# Shaping a nanobody for a major allergen from Styela

This site on a major allergen from Styela mixes oily side chains with charged ones, mostly arginines and lysines. A binder has to cover the oily surface without stranding charges away from water or a partner.

Target sequence: MAFAGTYVLTGRVNYEKFAEASGATPEQIAKGKDVKPKTEITVNGDTYTVKRIFPNQTTTNTFTLGVPTELTLVEGKKAKATVTLEGGKLITQNENSKSVTELSGSELKETITFKGETMSRTSTRA

Starting nanobody (VHH): QVQLQESGGGSVQAGGSLRLSCVASGSDFSIGQVDWYRQAPGKQRELVAGIIYSGSTKYGDFVKGRFTISRDNAKNTVYLQMDSLKPEDTAVYYCAAFEYDESPGIVSYWGHGTQVTVSS

Predicted structure:
């Protein structure tokens, strides 16, 4: 499947401004610049499993396209989201933000918008 | 877990003042970005004011300088000073806090609301 694979974060665009607007403190922004999580995606039909691997913890979420799902984030935090596939891109919609995930060659690009600010993250297939 | 509690609501005559408080508790979490929203019966919820960690603020157009949002980071508290209150300010006021998450995502926390009633 197109999105299936292992990816390592290689870059961000507009990270500091987005993080500040979305509630990050200066200390959190400084620490976040150095975080390079791995992302492992497994696909079975319309069901996706996304594992995010951080230095001190791992999150794993399984969702089915079009089905509202409660996602588990870092530190056990929760966020409700619905993921759809539109034009070959994964659209993640939750109450506060919208994300678009697309694959171009070996690069996974994740774009998130909150309160009019947009950040993107690029990860390279490992 | 972060929990939000609003206080300071009540009844006041037009032209009066109220100060709302939004206190975050339940962890050592520092409040980053906080909004106040209001919702009157039969209307959509609307932004009143927002403040980010550094102190920069935004206000809804209807505020017209009558309200001031501020924060006390040592107390994990955000305040909304409401002056020159009008009957049309009558609503339930909610605070919402936001936390950036590297997953990536925005986690939101909401209070239960406090009633503000402004009589002529």
């Amino acid at each position: 499947m197109a999105f299936a694979g292992t990816y390592v974060l290689t870059g961000r665009v507009n990270y500091e401004k987005f993080a500040e607007a979305s509630g990050a403190t200066p200390e959190q922004i400084a620490k976040g610049k150095d975080v390079k999580p791995k992302t492992e995606i497994t696909v079975n039909g319309d069901t996706y499993t996304v594992k995010r691997i951080f230095p001190n913890q791992t999150t794993t979420n399984t969702f089915t396209l079009g089905v509202p799902t409660e996602l588990t984030l870092v530190e056990g935090k929760k966020a409700k989201a619905t993921v759809t596939l539109e034009g070959g891109k994964l659209i993640t919609q939750n109450e506060n933000s919208k994300s678009v995930t697309e694959l171009s060659g070996s690069e996974l690009k994740e774009t998130i918008t909150f309160k009019g600010e947009t950040m993107s993250r690029t990860s390279t297939r490992a | 877990q972060v929990q939000l509690q609003e206080s300071g609501g009540g009844s006041v005559q037009a032209g009066g003042s109220l100060r709302l408080s939004c206190v975050a508790s339940g962890s050592d979490f520092s409040i980053g970005q906080v909004d106040w929203y209001r919702q009157a019966p039969g209307k959509q919820r609307e932004l009143v004011a927002g403040i980010i960690y550094s102190g920069s603020t935004k206000y809804g157009d209807f505020v017209k300088g009558r309200f001031t949002i501020s924060r006390d980071n040592a107390k994990n508290t955000v305040y909304l000073q409401m002056d020159s209150l009008k009957p049309e300010d009558t609503a339930v006021y909610y605070c919402a806090a936001f936390e950036y998450d590297e997953s990536p995502g925005i986690v939101s926390y909401w209070g239960h609301g406090t009633q503000v009633t402004v009589s002529s």

All structures and binding effects here are computed estimates, untested by experiment. Numbering is sequential along each chain, and residues belong to the binder unless marked as the target's. Each mutant is compared with the working design, the best so far.

## Y53K/I106P

What do lysine in CDR2 and proline in CDR3 do? They are predicted to be very harmful, leaving no reliable pose. Y53 lies against target T25 and P26, and I106 against target F18, N96, S97 and F114. Lysine replaces a ring with a charge and proline restricts the backbone, so either could be responsible.

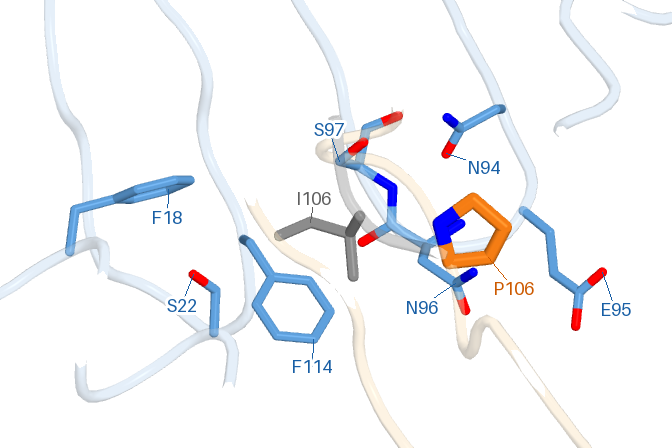
I106P laid onto the earlier pose near target F18 and F114, with the old side chain gray, the new one orange and target residues blue. Dashes in these pictures mark polar contacts in a single prediction; the description keeps to bonds found in a majority of the models.

## D35N/S103A

How do small changes in CDR1 and CDR3 fare? The prediction is severe harm, with no dependable placement of the binder. Asparagine lacks the charge that pairs D35 with target K115, while alanine removes a hydroxyl beside target L73.

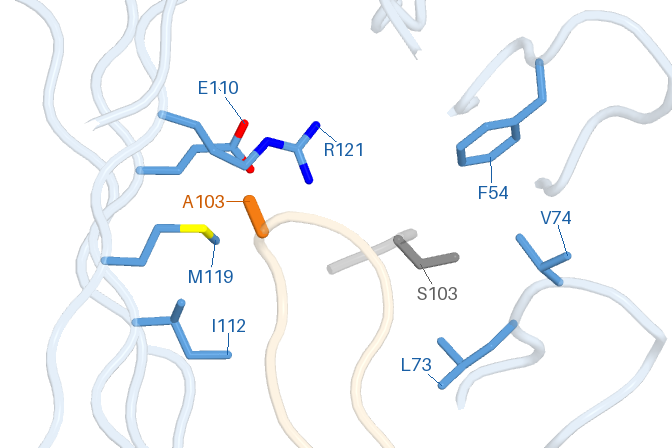
S103A laid onto the earlier pose near target F54, L73 and R121.

## G32T/D101W

What about larger side chains in CDR1 and CDR3? These are predicted to be very harmful, and the pose becomes uncertain. G32 only grazes target G23, whereas D101 touches target L73 and V74 and forms a salt bridge with target K77. The added bulk may be hard to accommodate.

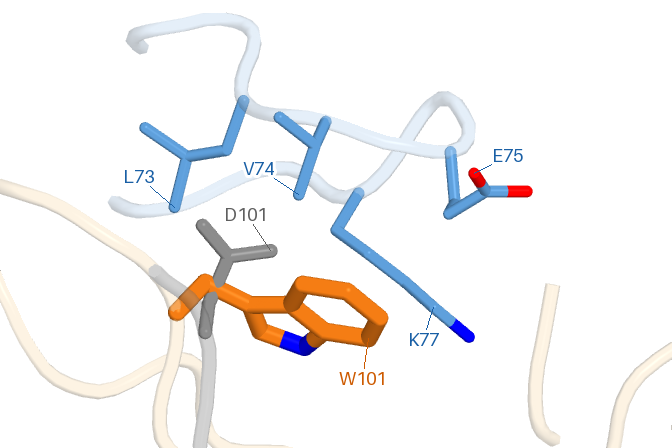
D101W with target L73, V74, E75 and K77.

## F98L/S103Y

Can CDR3 give up one ring and gain another? The exchange is predicted to be highly harmful, with no convincing complex. Leucine removes the flat face that F98 presents to target N96, F114 and K115. Tyrosine might also crowd the space beside target L73.

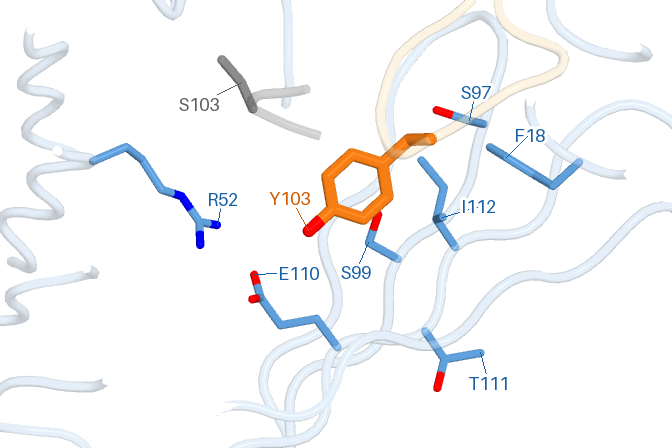
S103Y laid onto the earlier pose near target F18, R52 and I112.

## I52L/P104M

What comes of leucine in CDR2 and methionine in CDR3? The pair is predicted to be helpful and enters the working design. P104 touches only target R121, but the longer, flexible M104 also reaches target E110, I112 and M119. L52 has less contact with target E20 than isoleucine does, so the broader packing at 104 is the likelier, though unisolated, explanation.

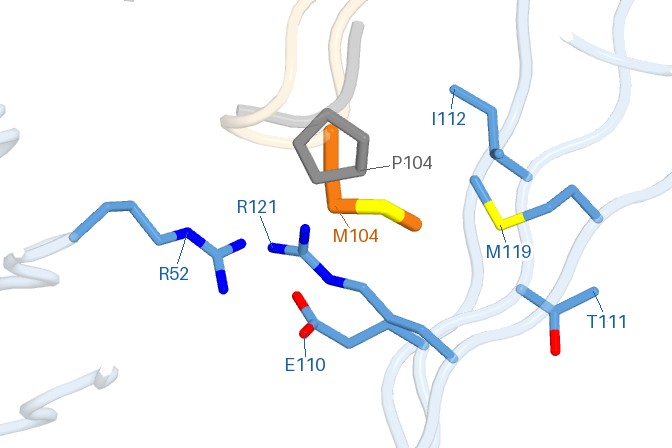
P104M with target E110, I112, M119 and R121.

## Q33R/E99Q

What if CDR1 gains a positive charge and CDR3 loses a negative one? This is predicted to be helpful, and both changes are carried forward. Where Q33 only brushes the surface, R33 hydrogen-bonds to the backbone of target A21 and packs against target K115. That lysine trades its salt bridge with D35 for a hydrogen bond with framework Y37.

Q99 still touches target K77, but loses the salt bridge and its backbone bond to target S22. The new contacts, including an S54 backbone bond to target E20, apparently outweigh the losses.

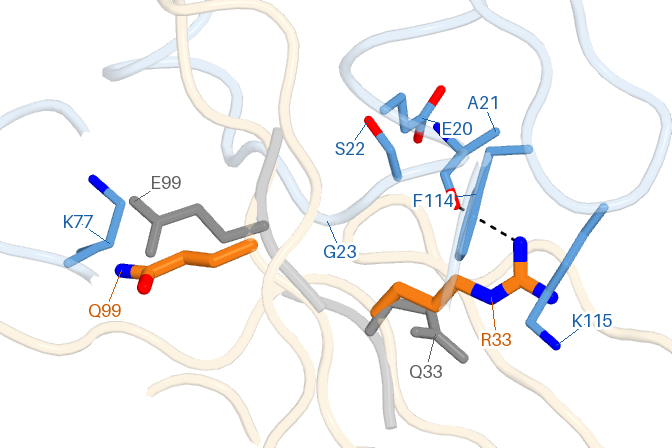
Q33R/E99Q with target A21, S22, K77 and K115.

## Y100K/E102F

Can a ring and a charge be rearranged within CDR3? Doing so is predicted to be harmful. K100 still touches target F18 but loses tyrosine's contact with target M119. F102 finds target G32 and V35 at the expense of a salt bridge to target R12 and a hydrogen bond to target Y15. D101 also releases target K77, so the new oily contacts may not repay the lost polar ones.

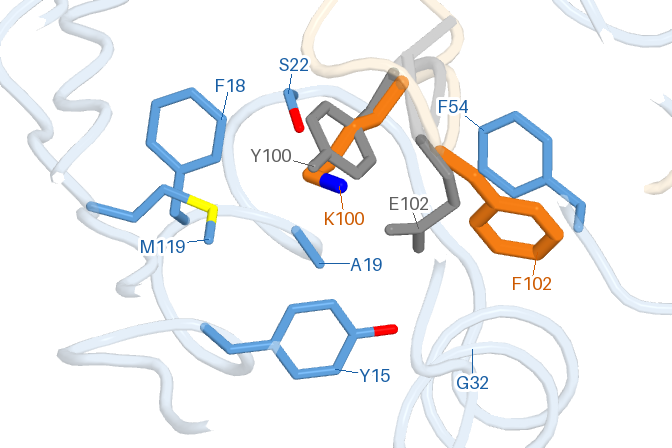
Y100K/E102F with target Y15, F18, G32 and F54.

## S54Y/F98Q

What happens when CDR2 gains a ring and CDR3 loses one? The predicted effect is very harmful. Y54 rests on target P26, giving up both of serine's hydrogen bonds to target E20. Q98 keeps target F114 but loses target K115, and I106 detaches from target N96.

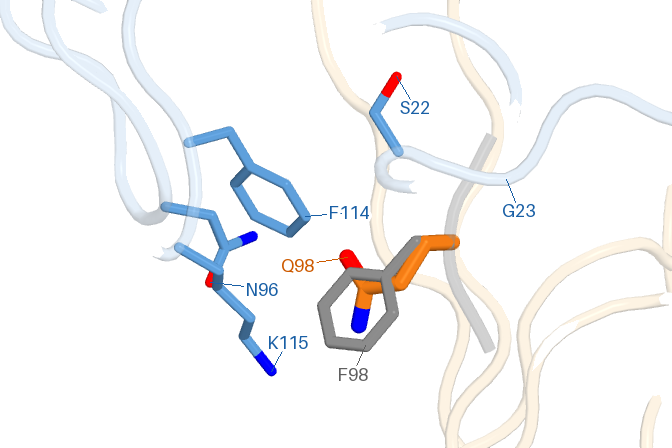
F98Q with target N96, F114 and K115.

## S54T/Y100W

How do slightly larger relatives fare in CDR2 and CDR3? They are predicted to be harmful. W100 adds contacts with target Y15, A19 and S22, yet M104 loses target M119, and T54 retains only one of serine's bonds to target E20. A larger ring may gain surface at its neighbor's expense.

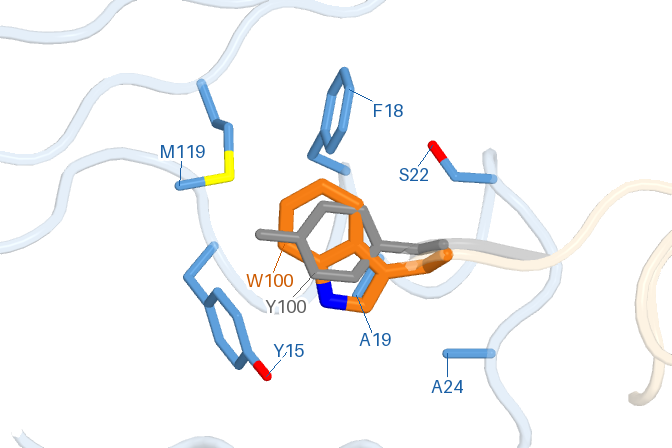
Y100W with target Y15, F18, A19 and M119.

## R33P/L52F/S54Y/E102Q

What follows from changing all three loops? The combination is predicted to be very harmful. P33 cannot donate arginine's hydrogen bond to target A21, and Y54 merely packs against target E20 and P26. F52 shifts from target E20 to target A21 and K115, while Q102 turns the salt bridge with target R12 into a hydrogen bond. Although D35 regains target K115, the lost polar interactions plausibly dominate.

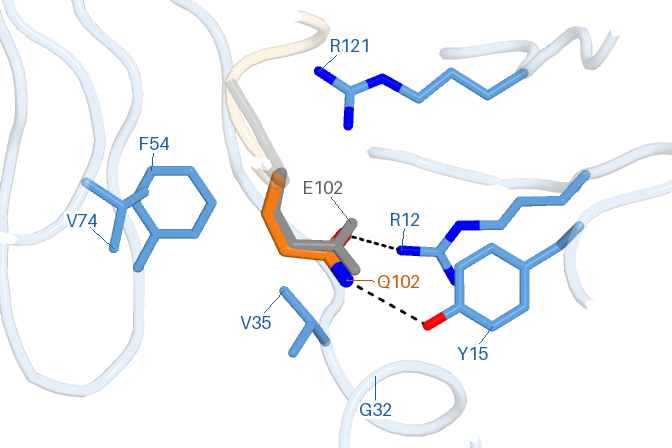
E102Q with target R12, Y15, F54 and R121.

## R33D/Y53L

What about a charge reversal in CDR1 with leucine in CDR2? Serious harm is predicted, and no trustworthy pose emerges. Aspartate is short and cannot donate R33's bond to the backbone carbonyl of target A21. Leucine removes the ring lying on target T25 and P26.

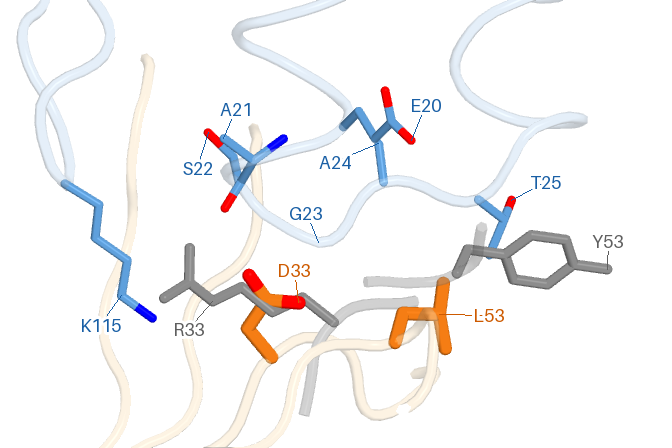
R33D/Y53L with target A21, T25 and K115.

## F98Y/D101L/S103D/M104T

What if CDR3's acid moves from 101 to 103 as nearby residues change? This mutant is predicted to be helpful and becomes the working design. D103, replacing a serine against target L73, forms salt bridges with target R12 and R121, while E102 gives up its own bridge to target R12.

L101 sacrifices the salt bridge to target K77 but packs along target L73, V74, E75 and K77. T104 leaves methionine's patch for target F54 and L73 and hydrogen-bonds to the backbone of target V74. Y98 keeps phenylalanine's contacts. The loop seems to match charge and oily surface better, though no single change can be credited.

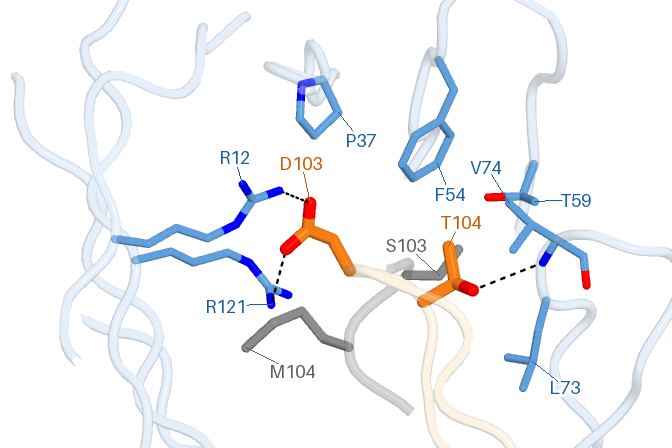
S103D/M104T with target R12, F54, L73, V74 and R121.

## Y53F/Y98F/Y100N/L101F

How does the binder fare with tyrosines replaced and phenylalanine at 101? The set is predicted to be harmful. The new phenylalanines preserve their predecessors' contacts. N100 holds target S22 but abandons target Y15, F18, A19 and A24, making lost ring packing a reasonable suspect. E102 also loses its bond to target Y15.

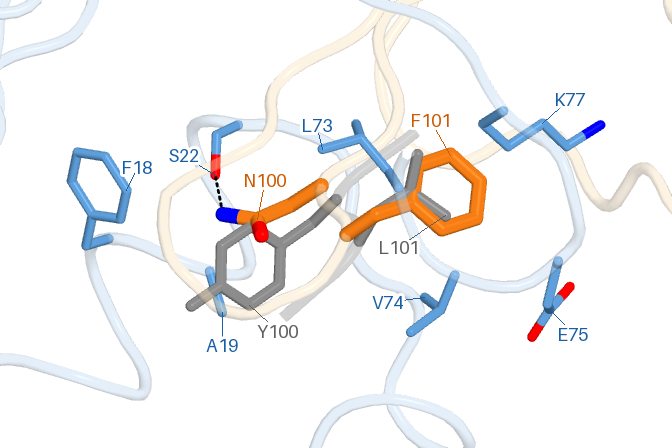
Y100N/L101F with target F18, S22, L73 and K77.

## L101V/I106V

What does shortening two oily CDR3 side chains do? It is predicted to be harmful. V101 reaches only target L73, losing target V74, E75 and K77, and Y100 slips off target Y15 and A19. V106 keeps its packing and adds backbone bonds to target N96 and S97, which evidently fail to compensate.

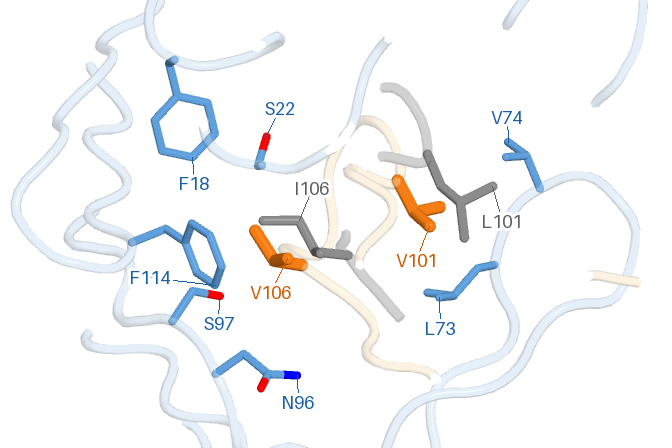
L101V/I106V with target F18, L73, V74 and F114.

## Q99Y/Y100L/V107I/Y109W

What if CDR3 takes leucine at 100 and more bulk elsewhere? The prediction is harmful. Y99 gains a hydrogen bond to target E75 and I107 packs more closely on target K77, while W109 makes no lasting contact. L100 loses target Y15, F18 and A24 and the backbone bond to target S22. Gains at the edge seem not to replace that central packing.

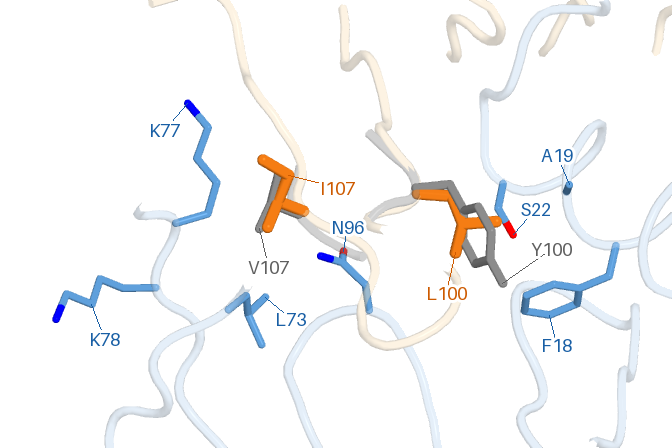
Y100L/V107I with target F18, A19, S22 and K77.

## L52V/T104R

How do valine in CDR2 and arginine in CDR3 fare? Together they are predicted to be harmful. V52 still touches target E20. R104 gives up threonine's contacts, bonds to target T92 and sits close to target R52, where like charges probably repel. D103 also loses its salt bridge to target R12.

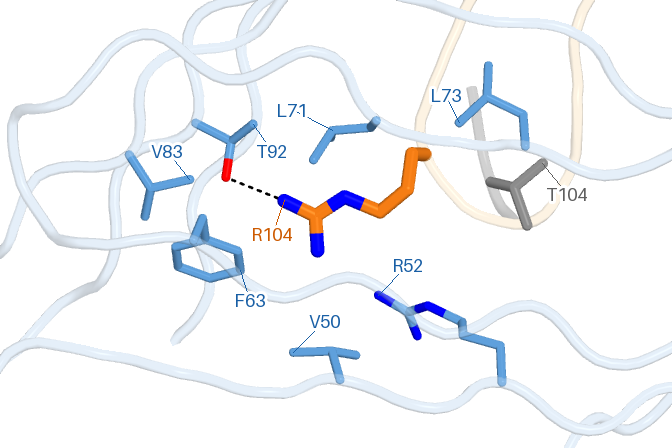
T104R with target R52, L73 and T92.

## S54N/Y98K/D103N/Y109H

What results from these polar replacements in CDR2 and CDR3? They are predicted to be very harmful, and the binder finds no reliable position. N103 lacks the charge that pairs with target R12 and R121, and K98 replaces a ring beside the positive target K115. The changes near target E20 (N54) and target K77 (H109) may contribute too.

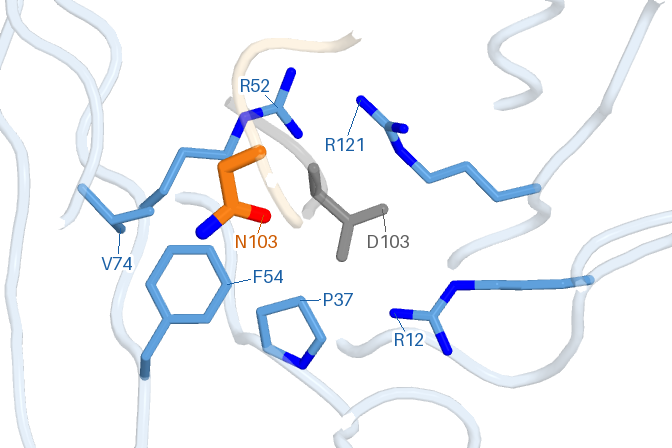
D103N laid onto the earlier pose near target R12, F54 and R121.

## G32S/D103P

What do serine in CDR1 and proline in CDR3 bring? A strongly harmful effect is predicted. S32 improves on glycine's faint contact, packing on target G23 and bonding to the backbone of target A24. P103 touches target R52 and L73 but forfeits both salt bridges and the backbone bond to target R121, probably the greater cost.

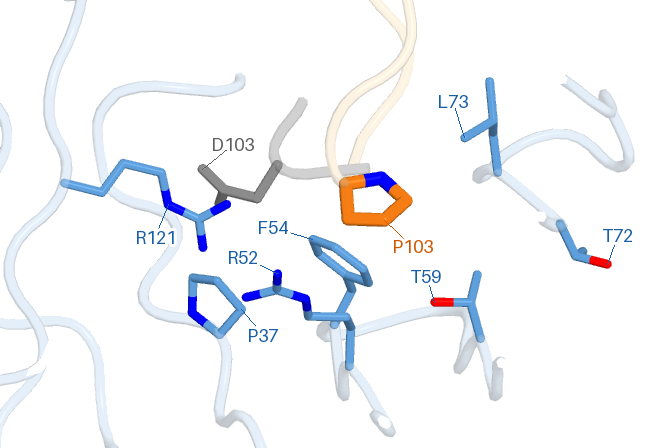
D103P with target R52, F54, L73 and R121.

## What this target asks of a binder

The best design carries Q33R/I52L/F98Y/E99Q/D101L/S103D/P104T. It has a confidently modeled interface and is predicted to bind far better than the start.

Final sequence: QVQLQESGGGSVQAGGSLRLSCVASGSDFSIGRVDWYRQAPGKQRELVAGILYSGSTKYGDFVKGRFTISRDNAKNTVYLQMDSLKPEDTAVYYCAAYQYLEDTGIVSYWGHGTQVTVSS

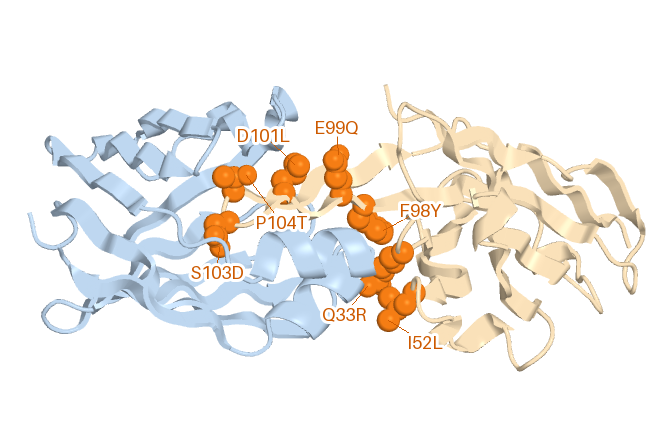
The final complex, with the target pale blue, the binder pale orange and side chains differing from the start as orange spheres.

Every mutant combines changes, so individual preferences remain inferences. In CDR3, the predictions favor an acid at 103 facing target R12 and R121, with E102 bonding to target Y15. They favor tyrosine at 100 against target Y15 and F18, and an aromatic ring at 98 against target F114 and K115. Leucine at 101 and threonine at 104 cover the surface around target L73 and V74, while isoleucine at 106 meets target F18 and F114.

Outside CDR3, they favor a long hydrogen-bond donor at 33 for the backbone of target A21, tyrosine at 53 against target T25 and P26, and a small serine at 54 for target E20.

The predictions argue against removing the charge at 103, placing a positive charge at 104 near target R52, losing the rings at 98 and 100, or enlarging residue 54. Extra contacts are not favored when they come at the cost of these interactions.